Biochemist: The target is outer membrane porin protein LC: MSVDYNIEGFGFVGAYSKSDRTNEQAGDGYGDNAEVWSLAAKYDANNIYAAMMYGETRNMTVLANDHFANKTQNFEAVVQYQFDFGLRPSLGYVYSKGKDLYARDGHKGVDADRVNYIEVGTWYYFNKNMNVYTAYKFNLLDKDDAAITDAATDDQFAVGIVYQF

The starting minibinder is: VLDNLPFALRRAAAQAIRDGDDDDDDGAKVDVIKLYDSPDYSIYLVIVKNGGKKTIIFHINFNL

Computed backbone of the complex, before any changes:
Amino acid sequence: MSVDYNIEGFGFVGAYSKSDRTNEQAGDGYGDNAEVWSLAAKYDANNIYAAMMYGETRNMTVLANDHFANKTQNFEAVVQYQFDFGLRPSLGYVYSKGKDLYARDGHKGVDADRVNYIEVGTWYYFNKNMNVYTAYKFNLLDKDDAAITDAATDDQFAVGIVYQF
Amino acid sequence: VLDNLPFALRRAAAQAIRDGDDDDDDGAKVDVIKLYDSPDYSIYLVIVKNGGKKTIIFHINFNL
């Protein structure tokens, strides 16, 4: 379920989803529900694109080697500007915190960050059919948190070519 | 739909959807093919179909 509202370049979205798994997991005895909600806002006008999102997930994953689902708190923001000559720089930030990790049998879990980085990059548009891009990930994730969440802390670099027909 | 894509590719795919024909963007479909994977870098091919438009993204991601 989602609700969106748009006015003169601004956009606003709220979304919620709940998944019931009780009937599909016979013998589980465990009536888990996966829940996701998010709120987002954007501005897309005057050669400016800016957006932000905050959302939470809970009980998204059950099974494999872990009987507990994680809860996450998530934030993302981006700002971009489209130059008329084809360059489109972008600055973004992505953050995710895992909460109550590794909880079992009523024992409290721990909180630790899963994702924490700044993205800097740009597109260059040759025409409406072709562009290229490059980006750099400044990884801000604390190594102590990464040890708990088993996440990477390395920086990353990317390049790409895009064709649109 | 896009949340499992590597760094920068998710944003590039989202941008390709926004760059498509602005008349119709519902039902956009994204196919992701990992062409190569190693500890140092990975190569992806992404195909986006949106409103009769096709977009192909060739992406290389380097772990530093």

How does it sit?

Structural biologist: Every structure and binding effect here is computed from a predicted interface, not measured. The binder's third strand pairs with the target's last strand. Binder F7 nestles among target Y117, A135, K137 and A158, while the helix crosses target W123 and Y133.

Biochemist: Take Q to P at position 15, R to D at 18, I to V at 43 and H to N at 59. Q15, R18 and H59 meet target W123, Y49 and Y133 respectively. What happens to the interaction?

Structural biologist: Nothing notable is predicted, so the start remains our reference, the best design so far. Helix contacts fade, but N59 preserves the hydrogen bond to target Y133.

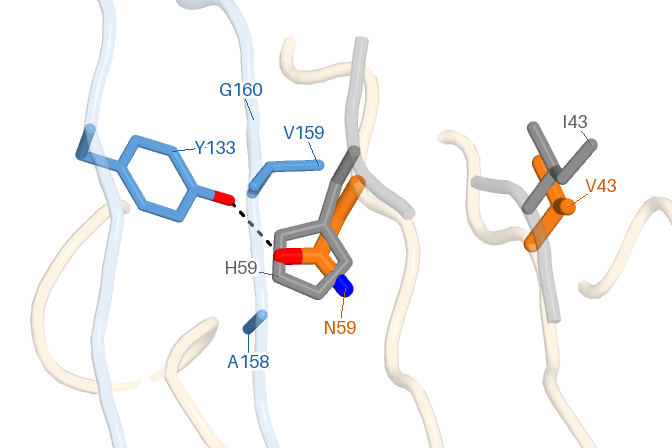
Positions 59 (H to N) and 43 (I to V), old side chains gray and new orange, with target Y133 and V159 blue. Here and below, any dashes link polar atoms that lie close in one sampled model; only those that persist from model to model count as bonds in the text.

Biochemist: Next, R to Y at position 11, K to T at 54, I to V at 56 and I to T at 60. R11 forms salt bridges with target E76 and E119; the others pair backbones with the target strand. Is binding preserved?

Structural biologist: No, predicted binding is reduced. Strand pairing survives and Y11 hydrogen-bonds to target E76, but losing the positive charge beside two glutamates may hurt.

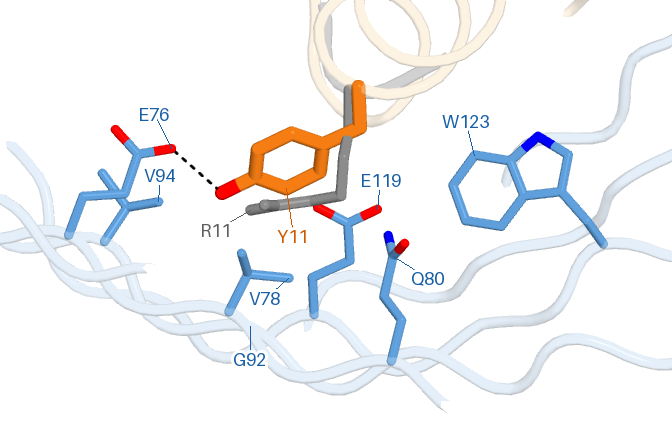
R to Y at position 11, with target E76, E119 and W123.

Biochemist: Consider A to S at position 12, K to D at 29, V to I at 30 and N to H at 50. Only A12 touches the target, at W123 and Y133. Would binding remain the same?

Structural biologist: Yes, as modelled, so the reference stays. Serine seems small enough to fit, keeping both contacts and hydrogen-bonding to target W123.

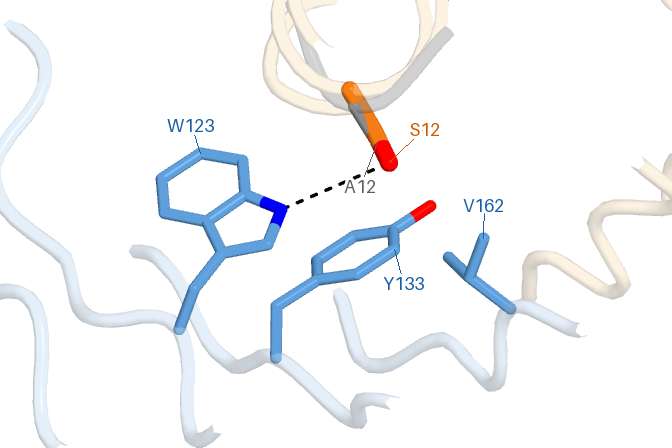
A to S at position 12, with target W123 and Y133.

Biochemist: Now Q to N at position 15, V to L at 46, and N to H at 61 and 63. Q15 rests on target W123, N61 grazes the target strand, and N63 bonds to target Q156. True or false: binding weakens.

Structural biologist: False, it is predicted to strengthen, and this becomes the reference. N15 hydrogen-bonds to target Q80, H61 lies against target Q156 and A158, H63 adds target D154, and binder D19 pairs with target R88. These gains may outweigh binder R11's lost bridge to target E119.

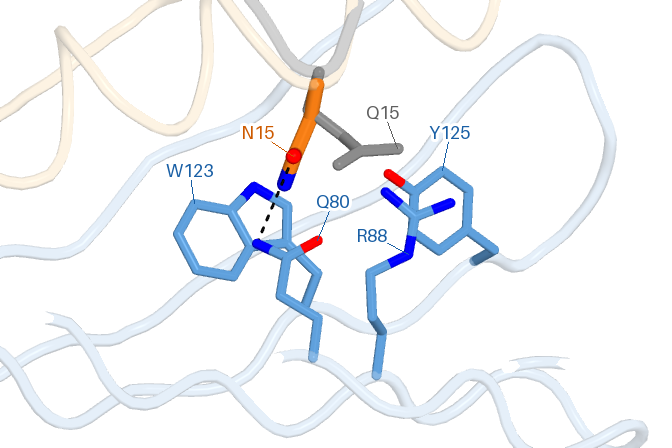
Q to N at position 15, with target Q80 and W123.

Biochemist: Evaluate A to K at position 8, R to Y at 18 and I to T at 57. A8's backbone bonds to target E119, R18 meets target Y49 and Q80, and I57 covers target Y133 and V162.

Structural biologist: It probably underperforms the reference, by a large computed margin. K8 bridges to target E119, but its bulk may disturb the helix, since binder A12 loses target W123 and D19 loses target R88.

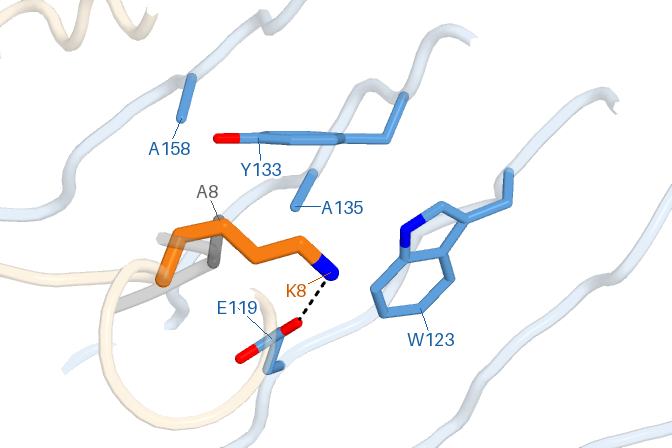
A to K at position 8, with target E119, W123 and Y133.

Biochemist: Take F to L at position 7, R to T at 18, D to N at 19 and I to L at 57. F7 fills its pocket; the others touch target Y49, R88 and Y133 respectively. Is this variant poorer?

Structural biologist: Yes, a poorer predicted binder. L7 shifts toward target V94, and those other three contacts disappear. Lost packing and charge pairing could both contribute.

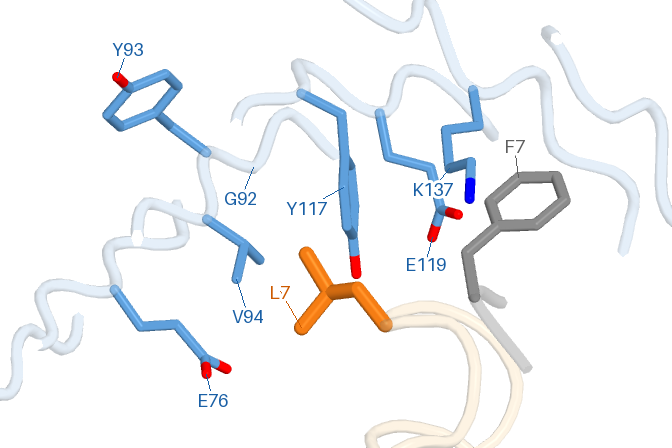
F to L at position 7, with target V94, Y117 and E119.

Biochemist: What do L to W at position 9, D to R at 19 and K to D at 54 do? L9 skims target Y133, D19 pairs with target R88, and K54 lies on target F165.

Structural biologist: They greatly loosen the modelled interaction. R19 puts a positive charge near target R88, probably unfavorably. D54 keeps only its backbone bond, and W9 finds no lasting partner.

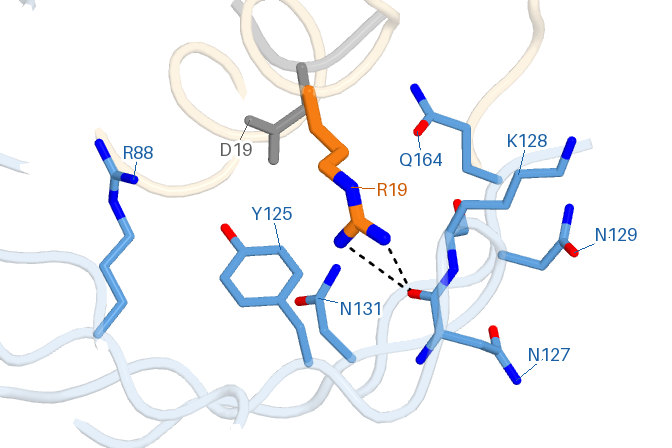
D to R at position 19, with target R88 and Y125.

Biochemist: Next, R to W at position 18, D to L at 19, H to K at 59 and I to F at 60. The originals bond to target Q80, R88, Y133 and V159 respectively. Is binding preserved?

Structural biologist: No, predicted binding falls sharply. The variant cannot be placed reliably, so contacts cannot explain why.

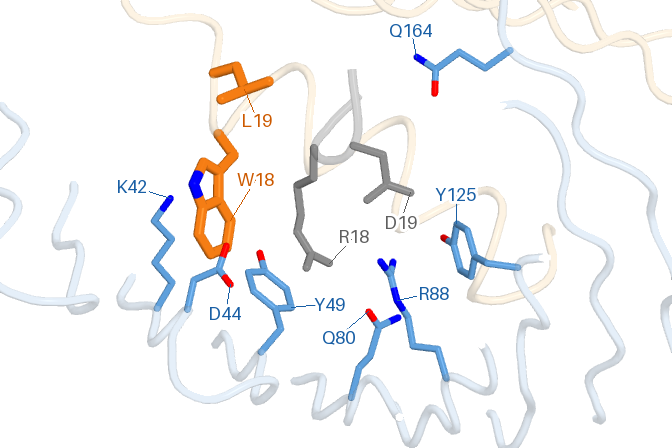
R to W at position 18 and D to L at 19, overlaid on the earlier pose beside target Y49, Q80 and R88.

Biochemist: Suppose the only differences were D to G at position 21, D to P at 25 and G to K at 51, loop residues without stable target contacts. Would binding stay the same?

Structural biologist: No, it is expected to increase, making this the reference. The new residues make no lasting contact either, though binder D23 now bridges to target K42. Altered loop shape or charge might help indirectly.

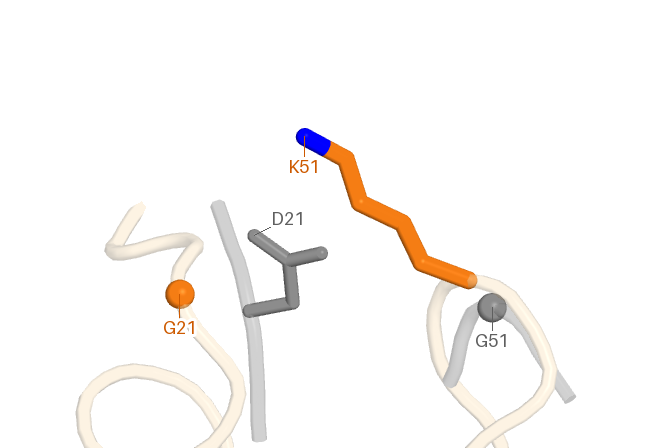
D to G at position 21 and G to K at 51, with no target residue nearby.

Biochemist: Now A to S at position 12, N to Q at 15, L to V at 46 and H to N at 61. A12 touches target W123 and Y133, N15 target Q80, and H61 target A158. True or false: binding weakens.

Structural biologist: True, in the prediction. Q15 bonds to target Y125 instead, N61 to target Q156, and binder D19 loses its salt bridge. S12 was tolerated earlier, so the three reversions are likelier causes.

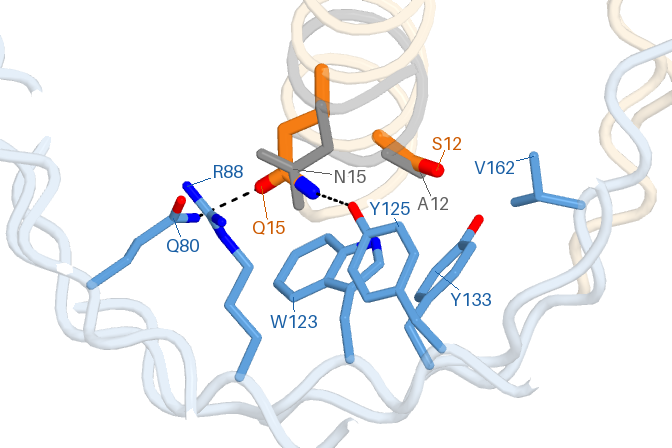
N to Q at position 15 and A to S at 12, with target Q80, W123 and Y125.

Biochemist: Evaluate A to P at position 8, N to Q at 15, and H to N at 61 and 63. The originals contact target E119, Q80, A158 and D154 respectively.

Structural biologist: It probably falls short of the reference in predicted binding. The bonds to target Q80 and D154 vanish, as does position 8's backbone bond, perhaps because proline has no amide hydrogen.

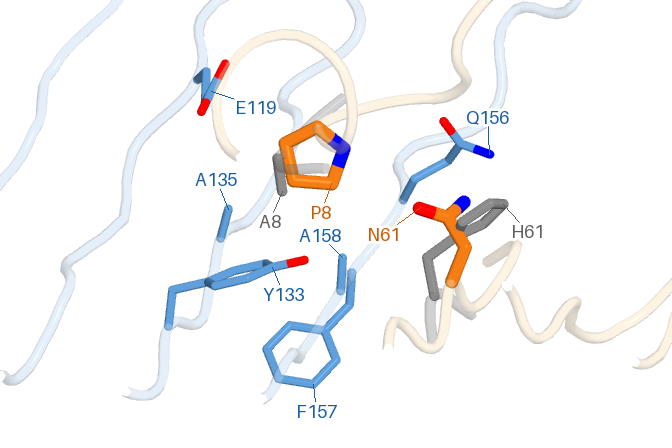
A to P at position 8 and H to N at 61, with target E119 and A158.

Biochemist: Consider A to V at position 12, K to P at 34, H to V at 61 and L to Q at 64. A12, H61 and L64 touch target W123, A158 and Y136 respectively. A poorer binder?

Structural biologist: Yes, as computed. All three contacts go. Polar glutamine may suit target Y136 poorly, and proline could disrupt the binder's first strand.

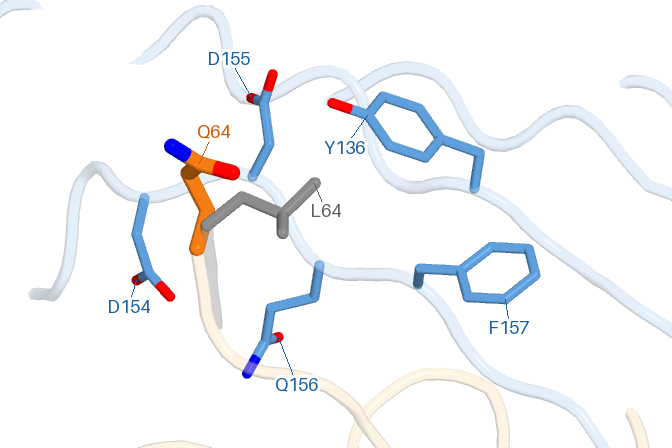
L to Q at position 64, with target Y136 and D155.

Biochemist: What about F to L at position 7, I to Y at 60 and H to R at 63? F7 occupies its pocket, I60 pairs with target V159, and H63 bonds to target D154 and Q156.

Structural biologist: They loosen the predicted interaction. Y60 keeps the pairing, but R63 loses both bonds and L7 again drifts toward target V94, suggesting leucine fills the pocket poorly.

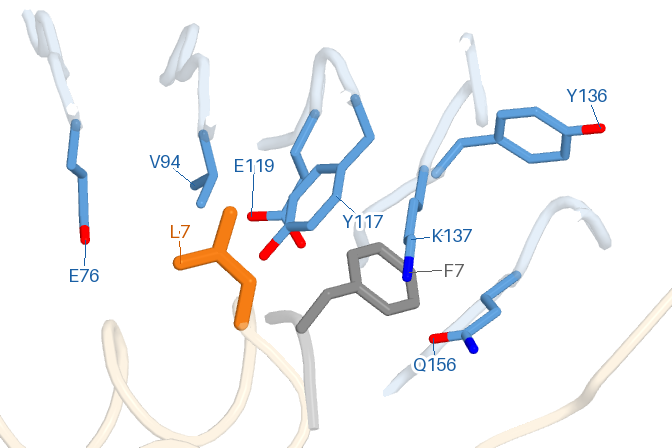
F to L at position 7, with target V94, Y117 and K137.

Biochemist: Next, A to L at position 14, G to N at 20, V to I at 30 and K to E at 49. None consistently touches the target. Is binding preserved?

Structural biologist: Preserved and improved, by prediction, so this becomes the reference. N20 hydrogen-bonds to target Q164, possibly securing the helix end, though the other replacements may contribute.

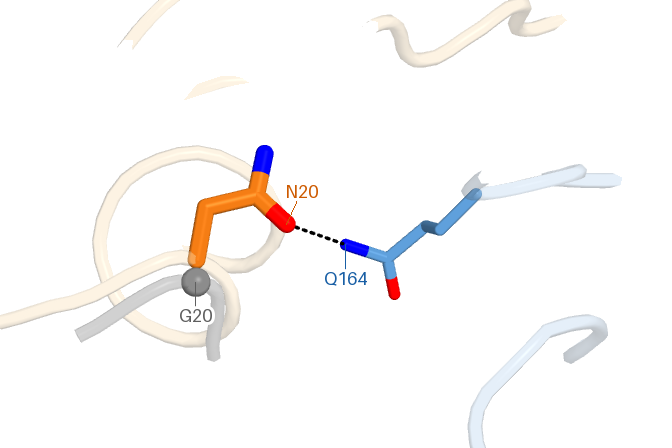
G to N at position 20, with target Q164.

Biochemist: Take N to D at position 15, R to M at 18, H to N at 63 and L to Y at 64. N15 and R18 meet target Q80, H63 target D154, and L64 target Y136. Would binding remain the same?

Structural biologist: No, modelled binding would drop steeply. All those contacts fade or vanish, probably loosening the helix and strand tip together.

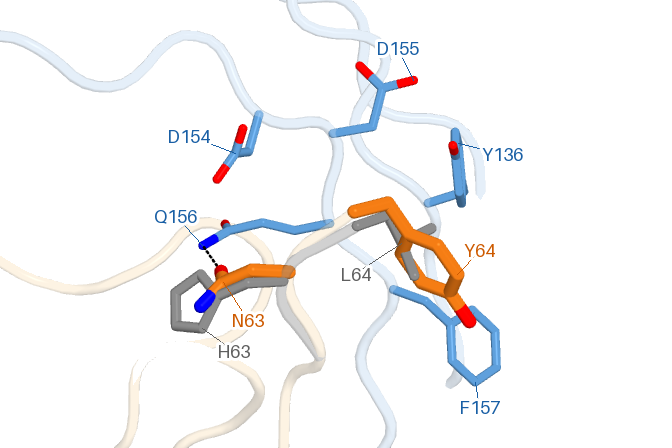
L to Y at position 64 and H to N at 63, with target Y136 and D154.

Biochemist: Now A to L at position 12, I to L at 60 and L to I at 64. The originals contact target W123, V159 and Y136 respectively. True or false: binding weakens.

Structural biologist: True, it is predicted to be far weaker. I64 leaves target Y136. L12 keeps its partners, but its bulk may shift the helix, as binder A8 and N15 lose their bonds to target E119 and Q80.

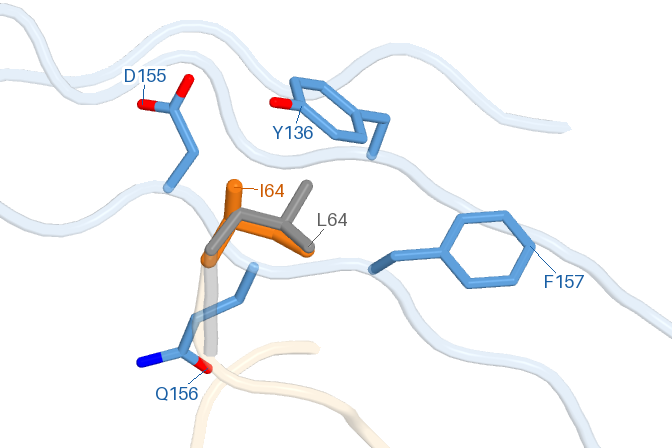
L to I at position 64, with target Y136 and Q156.

Biochemist: Evaluate F to I at position 7, L to I at 9 and R to L at 10. F7 fills its pocket, L9 brushes target Y133, and R10 bridges to target E76.

Structural biologist: It probably trails the reference, by a wide predicted margin. I7 loses target Y117 and F157, and L10 cannot form a salt bridge; either could matter.

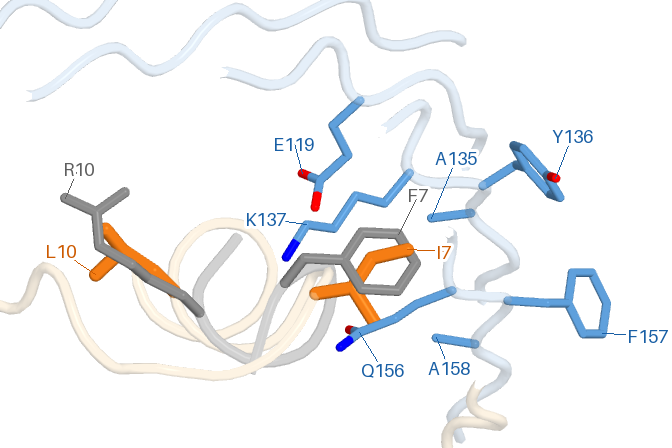
F to I at position 7 and R to L at 10, with target E119, K137 and F157.

Biochemist: Which design is best overall?

Structural biologist: The reference that gained N20, combining all three retained sets of replacements and predicted to bind far better than the start: VLDNLPFALRRAALNAIRDNGDDDPDGAKIDVIKLYDSPDYSIYLLIVENKGKKTIIFHIHFHL

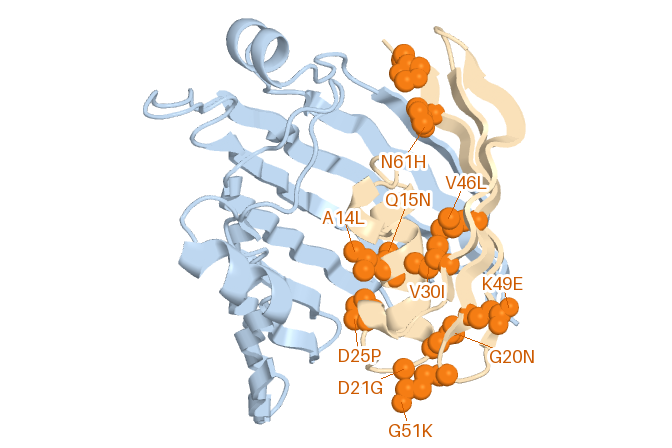
The final complex, target pale blue and binder pale orange, with changed side chains as orange spheres.

Biochemist: What does this target want?

Structural biologist: The predictions favor backbone pairing along binder positions 54 to 64, with histidines at 61 and 63 and leucine at 64 against target Y136. They favor aromatic F7, small residues at 8 and 12, and arginines at 10 and 11 facing target E76. Short polar N15, D19 and N20 suit target Q80, R88 and Q164 respectively.

They disfavor aliphatic residues at binder position 7, bulk at 8 or 12, losing the charges at 10, 11 or 19, and replacing L64. Because the replacements come in groups, each preference remains an inference.